Q: A tyrosine lies in a helical stretch of the target, with another tyrosine three positions before it and a phenylalanine just after. The protein is a sigma factor from Alistipes megaguti, possibly just one domain of it, and the binder is a 124-residue nanobody.

Target: MYCPPPGFEEIYAKYKSYFVRIAMSYVWDRMAAEDIVTDSFVVFWTNRHDLDQRNIPTYIYTVIVRKCRNWLRDRVQHQRAHDTLQQTELRILEDS

Starting nanobody: QVQLVESGGGLVQAGGSLTLSCVASGRTSSINIMGWFRQAPGKEREFVAAINLSGGSTNYADSVKGRFTISRDDAKNTVYLQMNSLKPEETAVYYCAATRIPLIPTEEDFYQYWGQGTQVTVSS

Structure prediction before any mutation:
């Protein structure tokens, strides 16, 4: 089981609710929003030694937006992959 | 790169009014929020007010609600803080701040760009 290091929990608790509100504005799914925020803090914590202290919230925001956009793209891509697989199967049969 | 320049600070009697201005220049299309913080001598810098440049929504510290009004002039990339009924405890350096995050934060850590500050002194 992963135990978060000291300092991680303090920063996470300070900013979590603010960033969940931002993620919710993109994904409209509370569980997804909370998971995205948690994953984004892990990304921040992993890279924290390379960051200027004044850029930390902006960095986390950027990661959150990227993950939200990826989550949305995956849901759209799931719908389009169903339609595209149908078209691709037709193309493969025609080429064979 | 965004530069912020405050103006309008000065000396005012208690109960008086003052208007602060903040002009943004540079890559201003990248910022979503402009606002004001203040720092009294010996105290931590605290949130005063901010405005979302997209929709015009505002947020105010409880201590200034009803007395301070934040507004904007998009054509001039300028934000104004109208301060009415000023109290001596509002003596501070007032800083303009900006962020590209699109939800008004009240913690200074969220603001990327800062002006040099303008002194406001409210005499008894």
């Amino acid at each position: 089981m992963y135990c978060p290091p000291p300092g991680f929990e303090e920063i996470y608790a300070k900013y979590k609710s603010y960033f969940v509100r931002i993620a919710m504005s993109y994904v409209w799914d509370r569980m997804a929003a909370e998971d995205i925020v948690t994953d984004s803090f892990v990304v921040f914590w992993t890279n924290r030694h390379d960051l200027d202290q004044r850029n930390i919230p902006t960095y986390i925001y950027t990661v959150i937006v990227r993950k939200c956009r990826n989550w949305l793209r995956d849901r759209v891509q799931h719908q389009r992959a169903h339609d595209t697989l149908q078209q691709t199967e037709l193309r493969i049969l025609e080429d064979s | 790169q965004v530069q912020l320049v405050e103006s309008g600070g000065g000396l005012v009697q208690a109960g008086g009014s003052l208007t602060l201005s903040c002009v943004a220049s540079g890559r201003t299309s990248s910022i979503n929020i402009m606002g004001w913080f203040r720092q009294a001598p010996g105290k931590e810098r605290e949130f005063v007010a901010a405005i979302n440049l997209s929709g015009g929504s505002t947020n105010y510290a409880d201590s200034v609600k009803g007395r301070f009004t934040i507004s904007r002039d998009d054509a001039k990339n300028t934000v104004y803080l109208q301060m009415n009924s000023l109290k001596p405890e509002e003596t501070a350096v007032y800083y303009c701040a900006a962020t590209r995050i699109p939800l008004i934060p009240t913690e200074e850590d969220f603001y990327q760009y800062w002006g040099q500050g303008t002194q406001v002194t409210v005499s008894s």

What is known about this pair?

A: Every structure and effect described here is predicted, and none comes from a binding measurement. The starting nanobody, which is the current lead at the outset, has no reliable modelled position on the target. Numbering is sequential along each chain and follows no antibody scheme.

Q: The first candidate combines L103F and D109Q in the nanobody's CDR3 loop. How does it fare?

A: Neither old residue has contacts that can be trusted, and the pair is disfavored by the calculation. The candidate also lacks a dependable pose, and the effects of the larger ring and the lost charge cannot be separated.

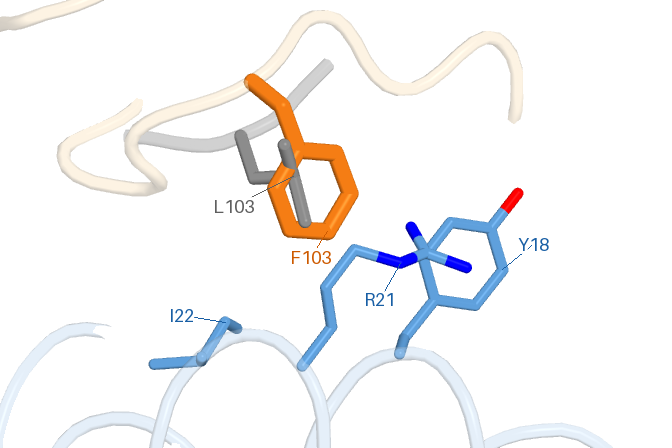
L103F near target Y18, R21 and I22, with the old side chain gray, the new one orange and target residues blue. Here and below, any dashes link polar atoms that lie close in one sampled model; some don't hold up in repeat predictions, and the text doesn't count them.

Q: What about N52R, in CDR2?

A: The nanobody's N52 has no established partner. Computed binding goes down when this small amide becomes a long, positively charged arginine. The placement stays uncertain, so no contact explains the drop.

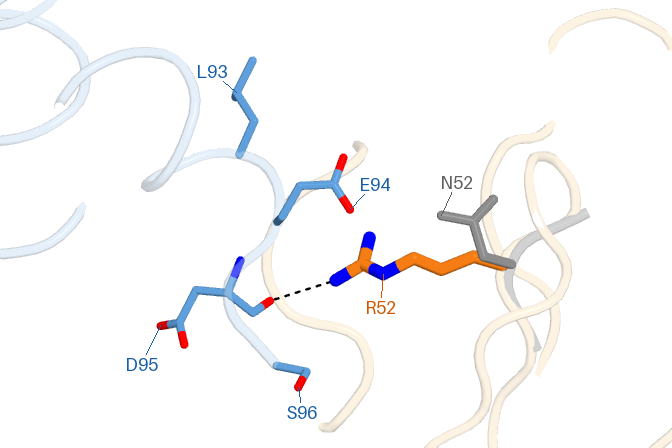
N52R with target L93, E94, D95 and S96, the old binder laid onto the new pose.

Q: Back in CDR3, what does P105L do?

A: What P105 touches is unknown, and the change is predicted to be deleterious. Leucine frees the backbone from proline's ring and adds hydrophobic bulk, but no convincing complex emerges to show why that is unwelcome.

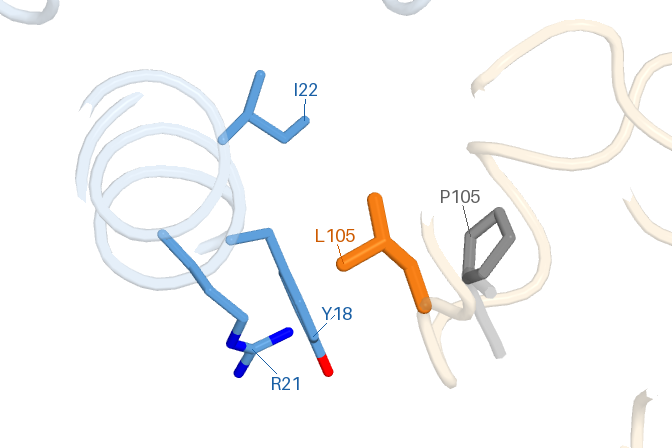
P105L beside target Y18, R21 and I22.

Q: And P102W, at the loop's other proline?

A: This proline has no assignable contacts either. The tryptophan version is a poorer predicted binder. Despite its broad aromatic surface, it finds no settled position on the target, and the cause remains open.

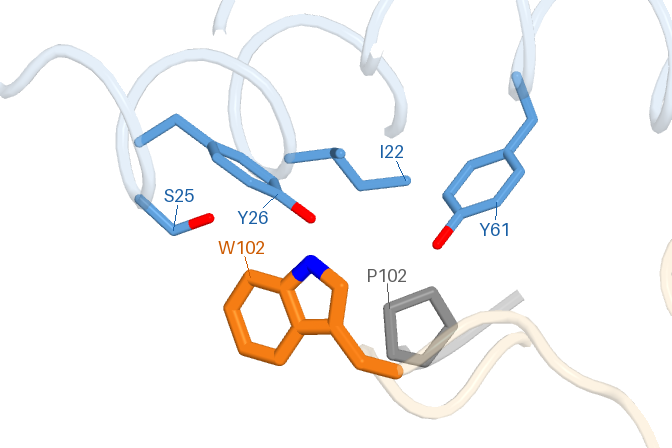
P102W with target I22, S25, Y26 and Y61.

Q: How does F110L compare?

A: The nanobody's F110 cannot be placed against any target residue in the current lead. Exchanging its ring for a smaller aliphatic side chain is expected to hurt. With both poses uncertain, there is no structural explanation to offer.

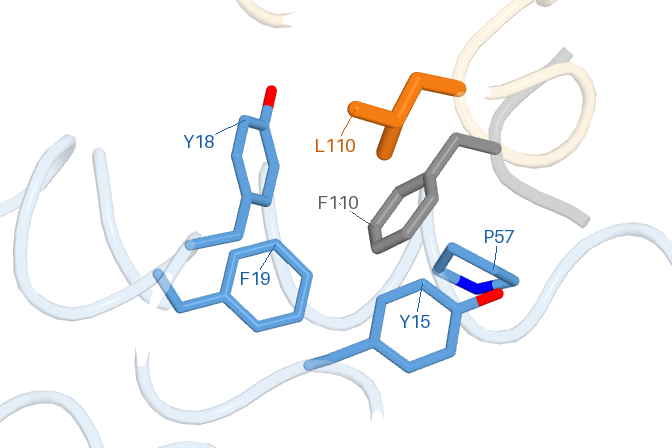
F110L among target Y15, Y18, F19 and P57.

Q: Suppose R100V and P105S are made together in CDR3?

A: Neither old residue has a known partner. The pair is favored by the calculation and becomes the current lead, now with a credible pose. The nanobody's S105 rests against target Y18, while V100 only grazes target T58 and Y61. Removing a long charged side chain or releasing the proline constraint may let the loop fit, but neither change is tested alone, so the credit stays with the pair.

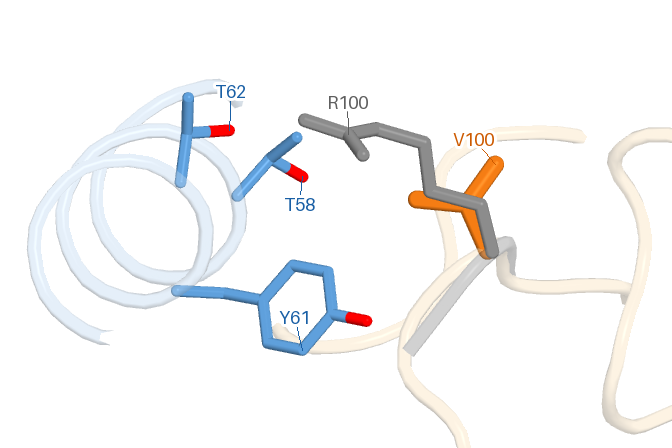
R100V near target T58, Y61 and T62.

Q: With those two in place, what happens with F110S?

A: The nanobody's F110 now nestles among target Y15, Y18, F19 and P57. Serine there is predicted to be deleterious, and the pose becomes unreliable. A small hydroxyl side chain probably leaves this aromatic and proline-lined patch unfilled.

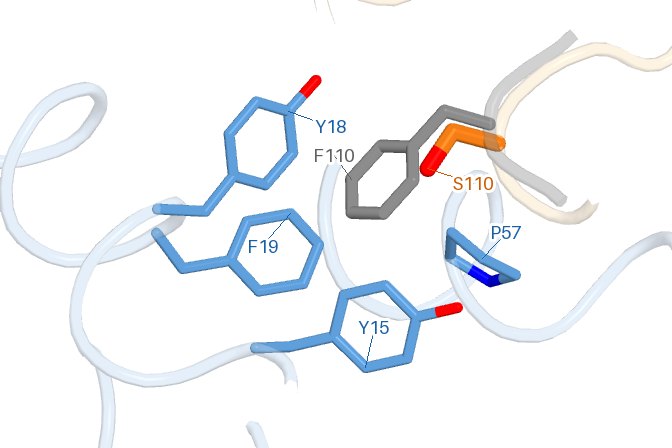
F110S with target Y15, Y18, F19 and P57.

Q: What about F110R?

A: This removes the same ring from the same four target residues, and computed binding goes down sharply. No trustworthy pose remains. Arginine can lie against aromatic rings, but here it presumably brings a charge into a largely nonpolar patch without reproducing phenylalanine's shape.

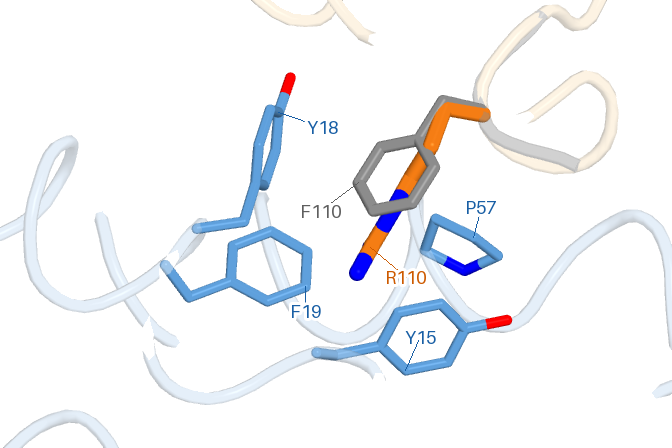
F110R by target Y15, Y18, F19 and P57, the variant laid onto the earlier design's pose.

Q: What does L103G do to the loop?

A: The nanobody's L103 lies against target Y18, R21 and I22, and its backbone forms a hydrogen bond with Y18. Glycine is strongly disfavored by the calculation, and the nanobody loses its defined position. The backbone could in principle still make that bond, so the likely costs are the missing hydrophobic side chain and a floppier loop.

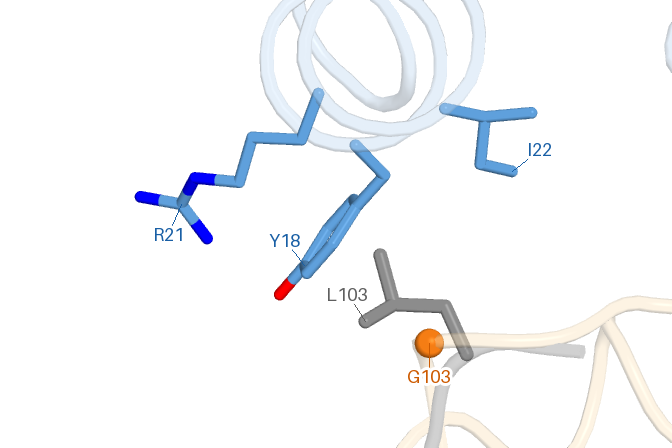
L103G next to target Y18, R21 and I22.

Q: And L103V?

A: Valine replaces that same leucine, with its three target partners and its backbone bond. The change is predicted to be about neutral, and the current lead keeps leucine. V103 still touches target Y18 and I22, but the R21 contact and the hydrogen bond are gone, and the nanobody's I101 slips off Y18. In exchange, the nanobody's E107 meets target K14, and its D109 hydrogen-bonds to target Y15 and presses on P57. These gains may offset the losses, suggesting that a smaller branched hydrophobe can serve here.

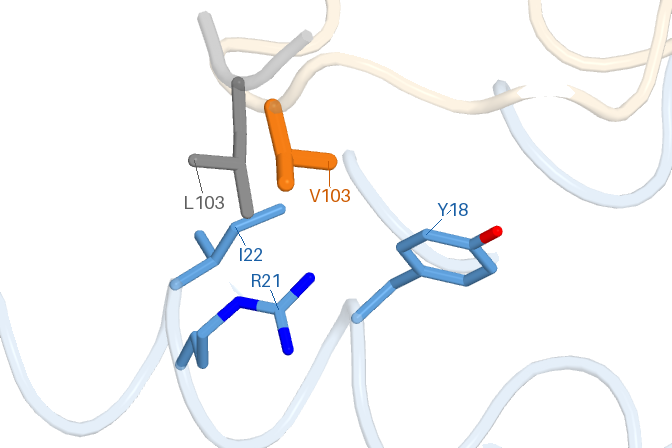
L103V alongside target Y18, R21 and I22.

Q: Further along CDR3, how does D109L fare?

A: In the current lead, D109 only brushes target K14, Y15, R54 and P57. The leucine version is a much better predicted binder and takes over as the current lead. L109 sits against target P57, and the nanobody's E107 gains both a hydrogen bond and close contact with target Y15. A carboxylate is costly to strip of water when it has no firm partner, whereas leucine suits proline's nonpolar ring. That exchange, along with the better seating of E107, plausibly accounts for the gain.

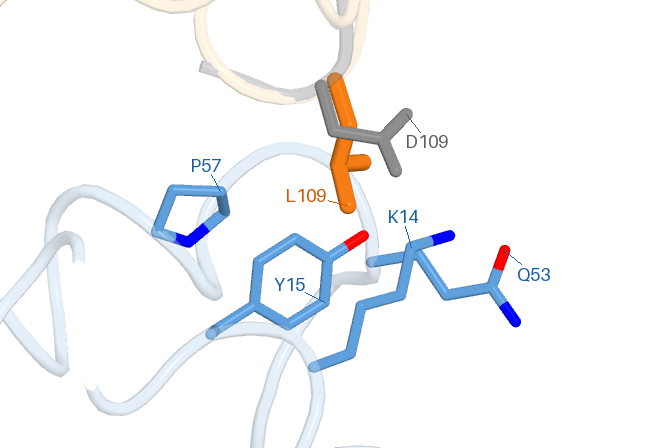
D109L with target K14, Y15, Q53 and P57.

Q: What is the effect of E107F?

A: The nanobody's E107 forms a salt bridge with target K14, besides hydrogen-bonding to Y15 and lying against it. Phenylalanine is expected to hurt, so the glutamate stays. F107 touches both target residues but can make neither polar interaction. This spot seems to value charge pairing and hydrogen bonding above extra hydrophobic surface.

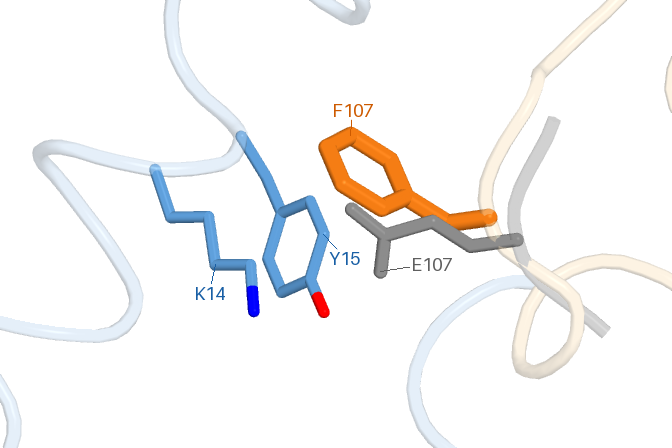
E107F beside target K14 and Y15.

Q: What about S105G?

A: The nanobody's S105 leans on target Y18. With glycine, computed binding goes down. G105 scarcely reaches Y18, and the rest of the loop's contacts shift: E107 loses its packing against target Y15 and F110 its contact with P57, while L109 picks up Y15 and Q112 hydrogen-bonds to target T58. Serine's small side chain may help hold the loop in an arrangement that glycine loosens.

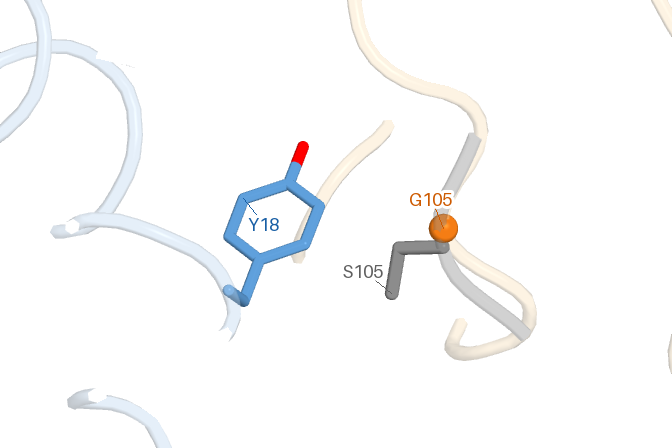
S105G near target Y18.

Q: And S105R?

A: Starting again from serine against target Y18, this change is predicted to be strongly deleterious. The complex can no longer be modelled with confidence. Arginine may be too bulky here, or its charge may be unwelcome near target K14 and R21. Alongside the glycine result and the earlier leucine, this hints at a preference for a small side chain.

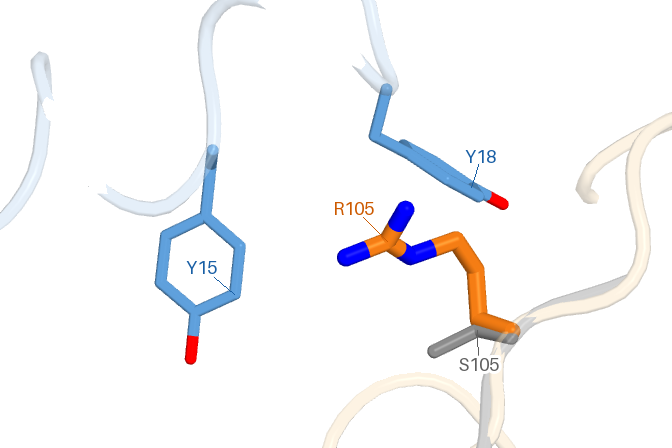
S105R with target Y15 and Y18, the variant laid onto the earlier design's pose.

Q: How does P102I turn out?

A: The nanobody's P102 contacts only target Y61. Isoleucine is predicted to be beneficial, and this candidate becomes the current lead. I102 keeps Y61 and extends to target I22 and Y26, probably covering hydrophobic surface that proline is too compact to reach. Size alone may not be the answer, given the earlier tryptophan, although that was in a design without a settled pose.

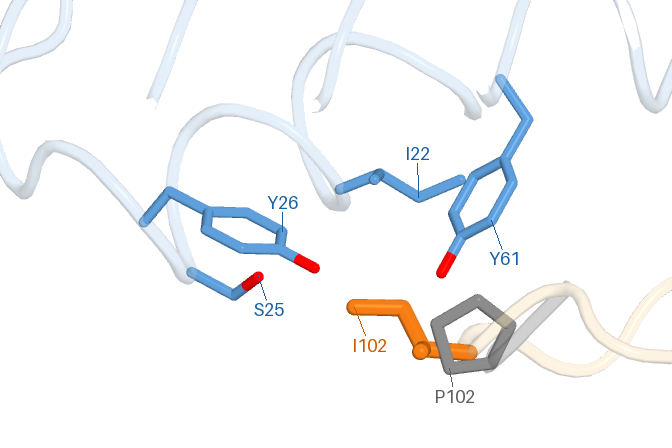
P102I among target I22, S25, Y26 and Y61.

Q: What does L103F do on its own, in this background?

A: L103 still has its backbone hydrogen bond to target Y18 and its side chain against Y18, R21 and I22. Phenylalanine makes a far poorer predicted binder, with no dependable pose. Since valine is tolerated and glycine is not, the position appears to need a moderate aliphatic group, and a rigid ring may not fit.

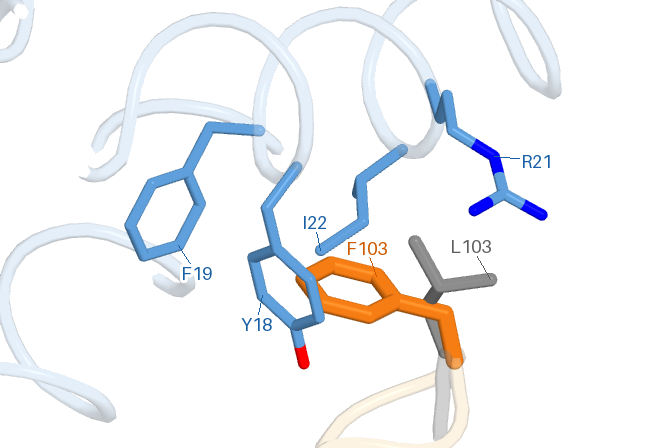
L103F with target Y18, F19, R21 and I22, the variant laid onto the earlier design's pose.

Q: And F110W?

A: F110 remains seated among target Y15, Y18, F19 and P57. Tryptophan is heavily disfavored by the calculation, and the placement again becomes uncertain. Aromatic character is evidently not enough, and the double ring is probably too large. Every replacement tried here fares worse in prediction, which suggests a close match to phenylalanine's shape.

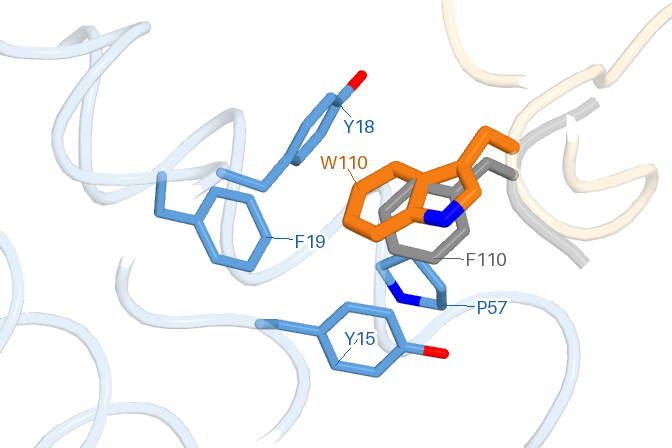
F110W against target Y15, Y18, F19 and P57.

Q: Which design comes out best overall?

A: It is the one carrying R100V, P102I, P105S and D109L, all in CDR3. Its predicted binding is far better than that of the starting nanobody, and its interface is modelled with confidence.

Final nanobody: QVQLVESGGGLVQAGGSLTLSCVASGRTSSINIMGWFRQAPGKEREFVAAINLSGGSTNYADSVKGRFTISRDDAKNTVYLQMNSLKPEETAVYYCAATVIILISTEELFYQYWGQGTQVTVSS

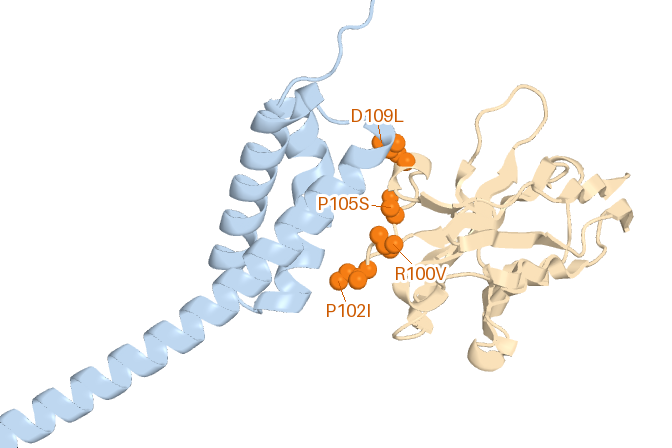
The whole final complex, with the target pale blue, the binder pale orange and side chains that differ from the start as orange spheres.

Q: What does this target want from a binder?

A: The predictions favor a mostly hydrophobic CDR3 spread across a helical, tyrosine-rich surface. Target Y18 is the hub, touched by the nanobody's I101, L103, S105 and F110.

On the nanobody, position 110 does best with phenylalanine, set among target Y15, Y18, F19 and P57. Position 103 calls for leucine, or valine as a near equal, against target Y18 and I22. Isoleucine suits 102, where it spans target I22, Y26 and Y61, and leucine suits 109, where it finally rests on target R54 and P57. Position 105 prefers a small serine, introduced together with valine at 100, and 107 prefers glutamate, able to hydrogen-bond to target Y15 near K14. The nanobody's I101 also reaches target P57, T58 and Y61, and its Q112 touches T58, but neither position is varied.

The calculations argue against glycine at 103 or 105, arginine at 105 or 110, serine at 110 and aspartate at 109. They also discourage adding aromatic bulk, whether phenylalanine at 103 or 107 or tryptophan at 110. What they favor is a nonpolar side chain sized to each nonpolar spot, with a polar one kept where the target offers it a firm partner.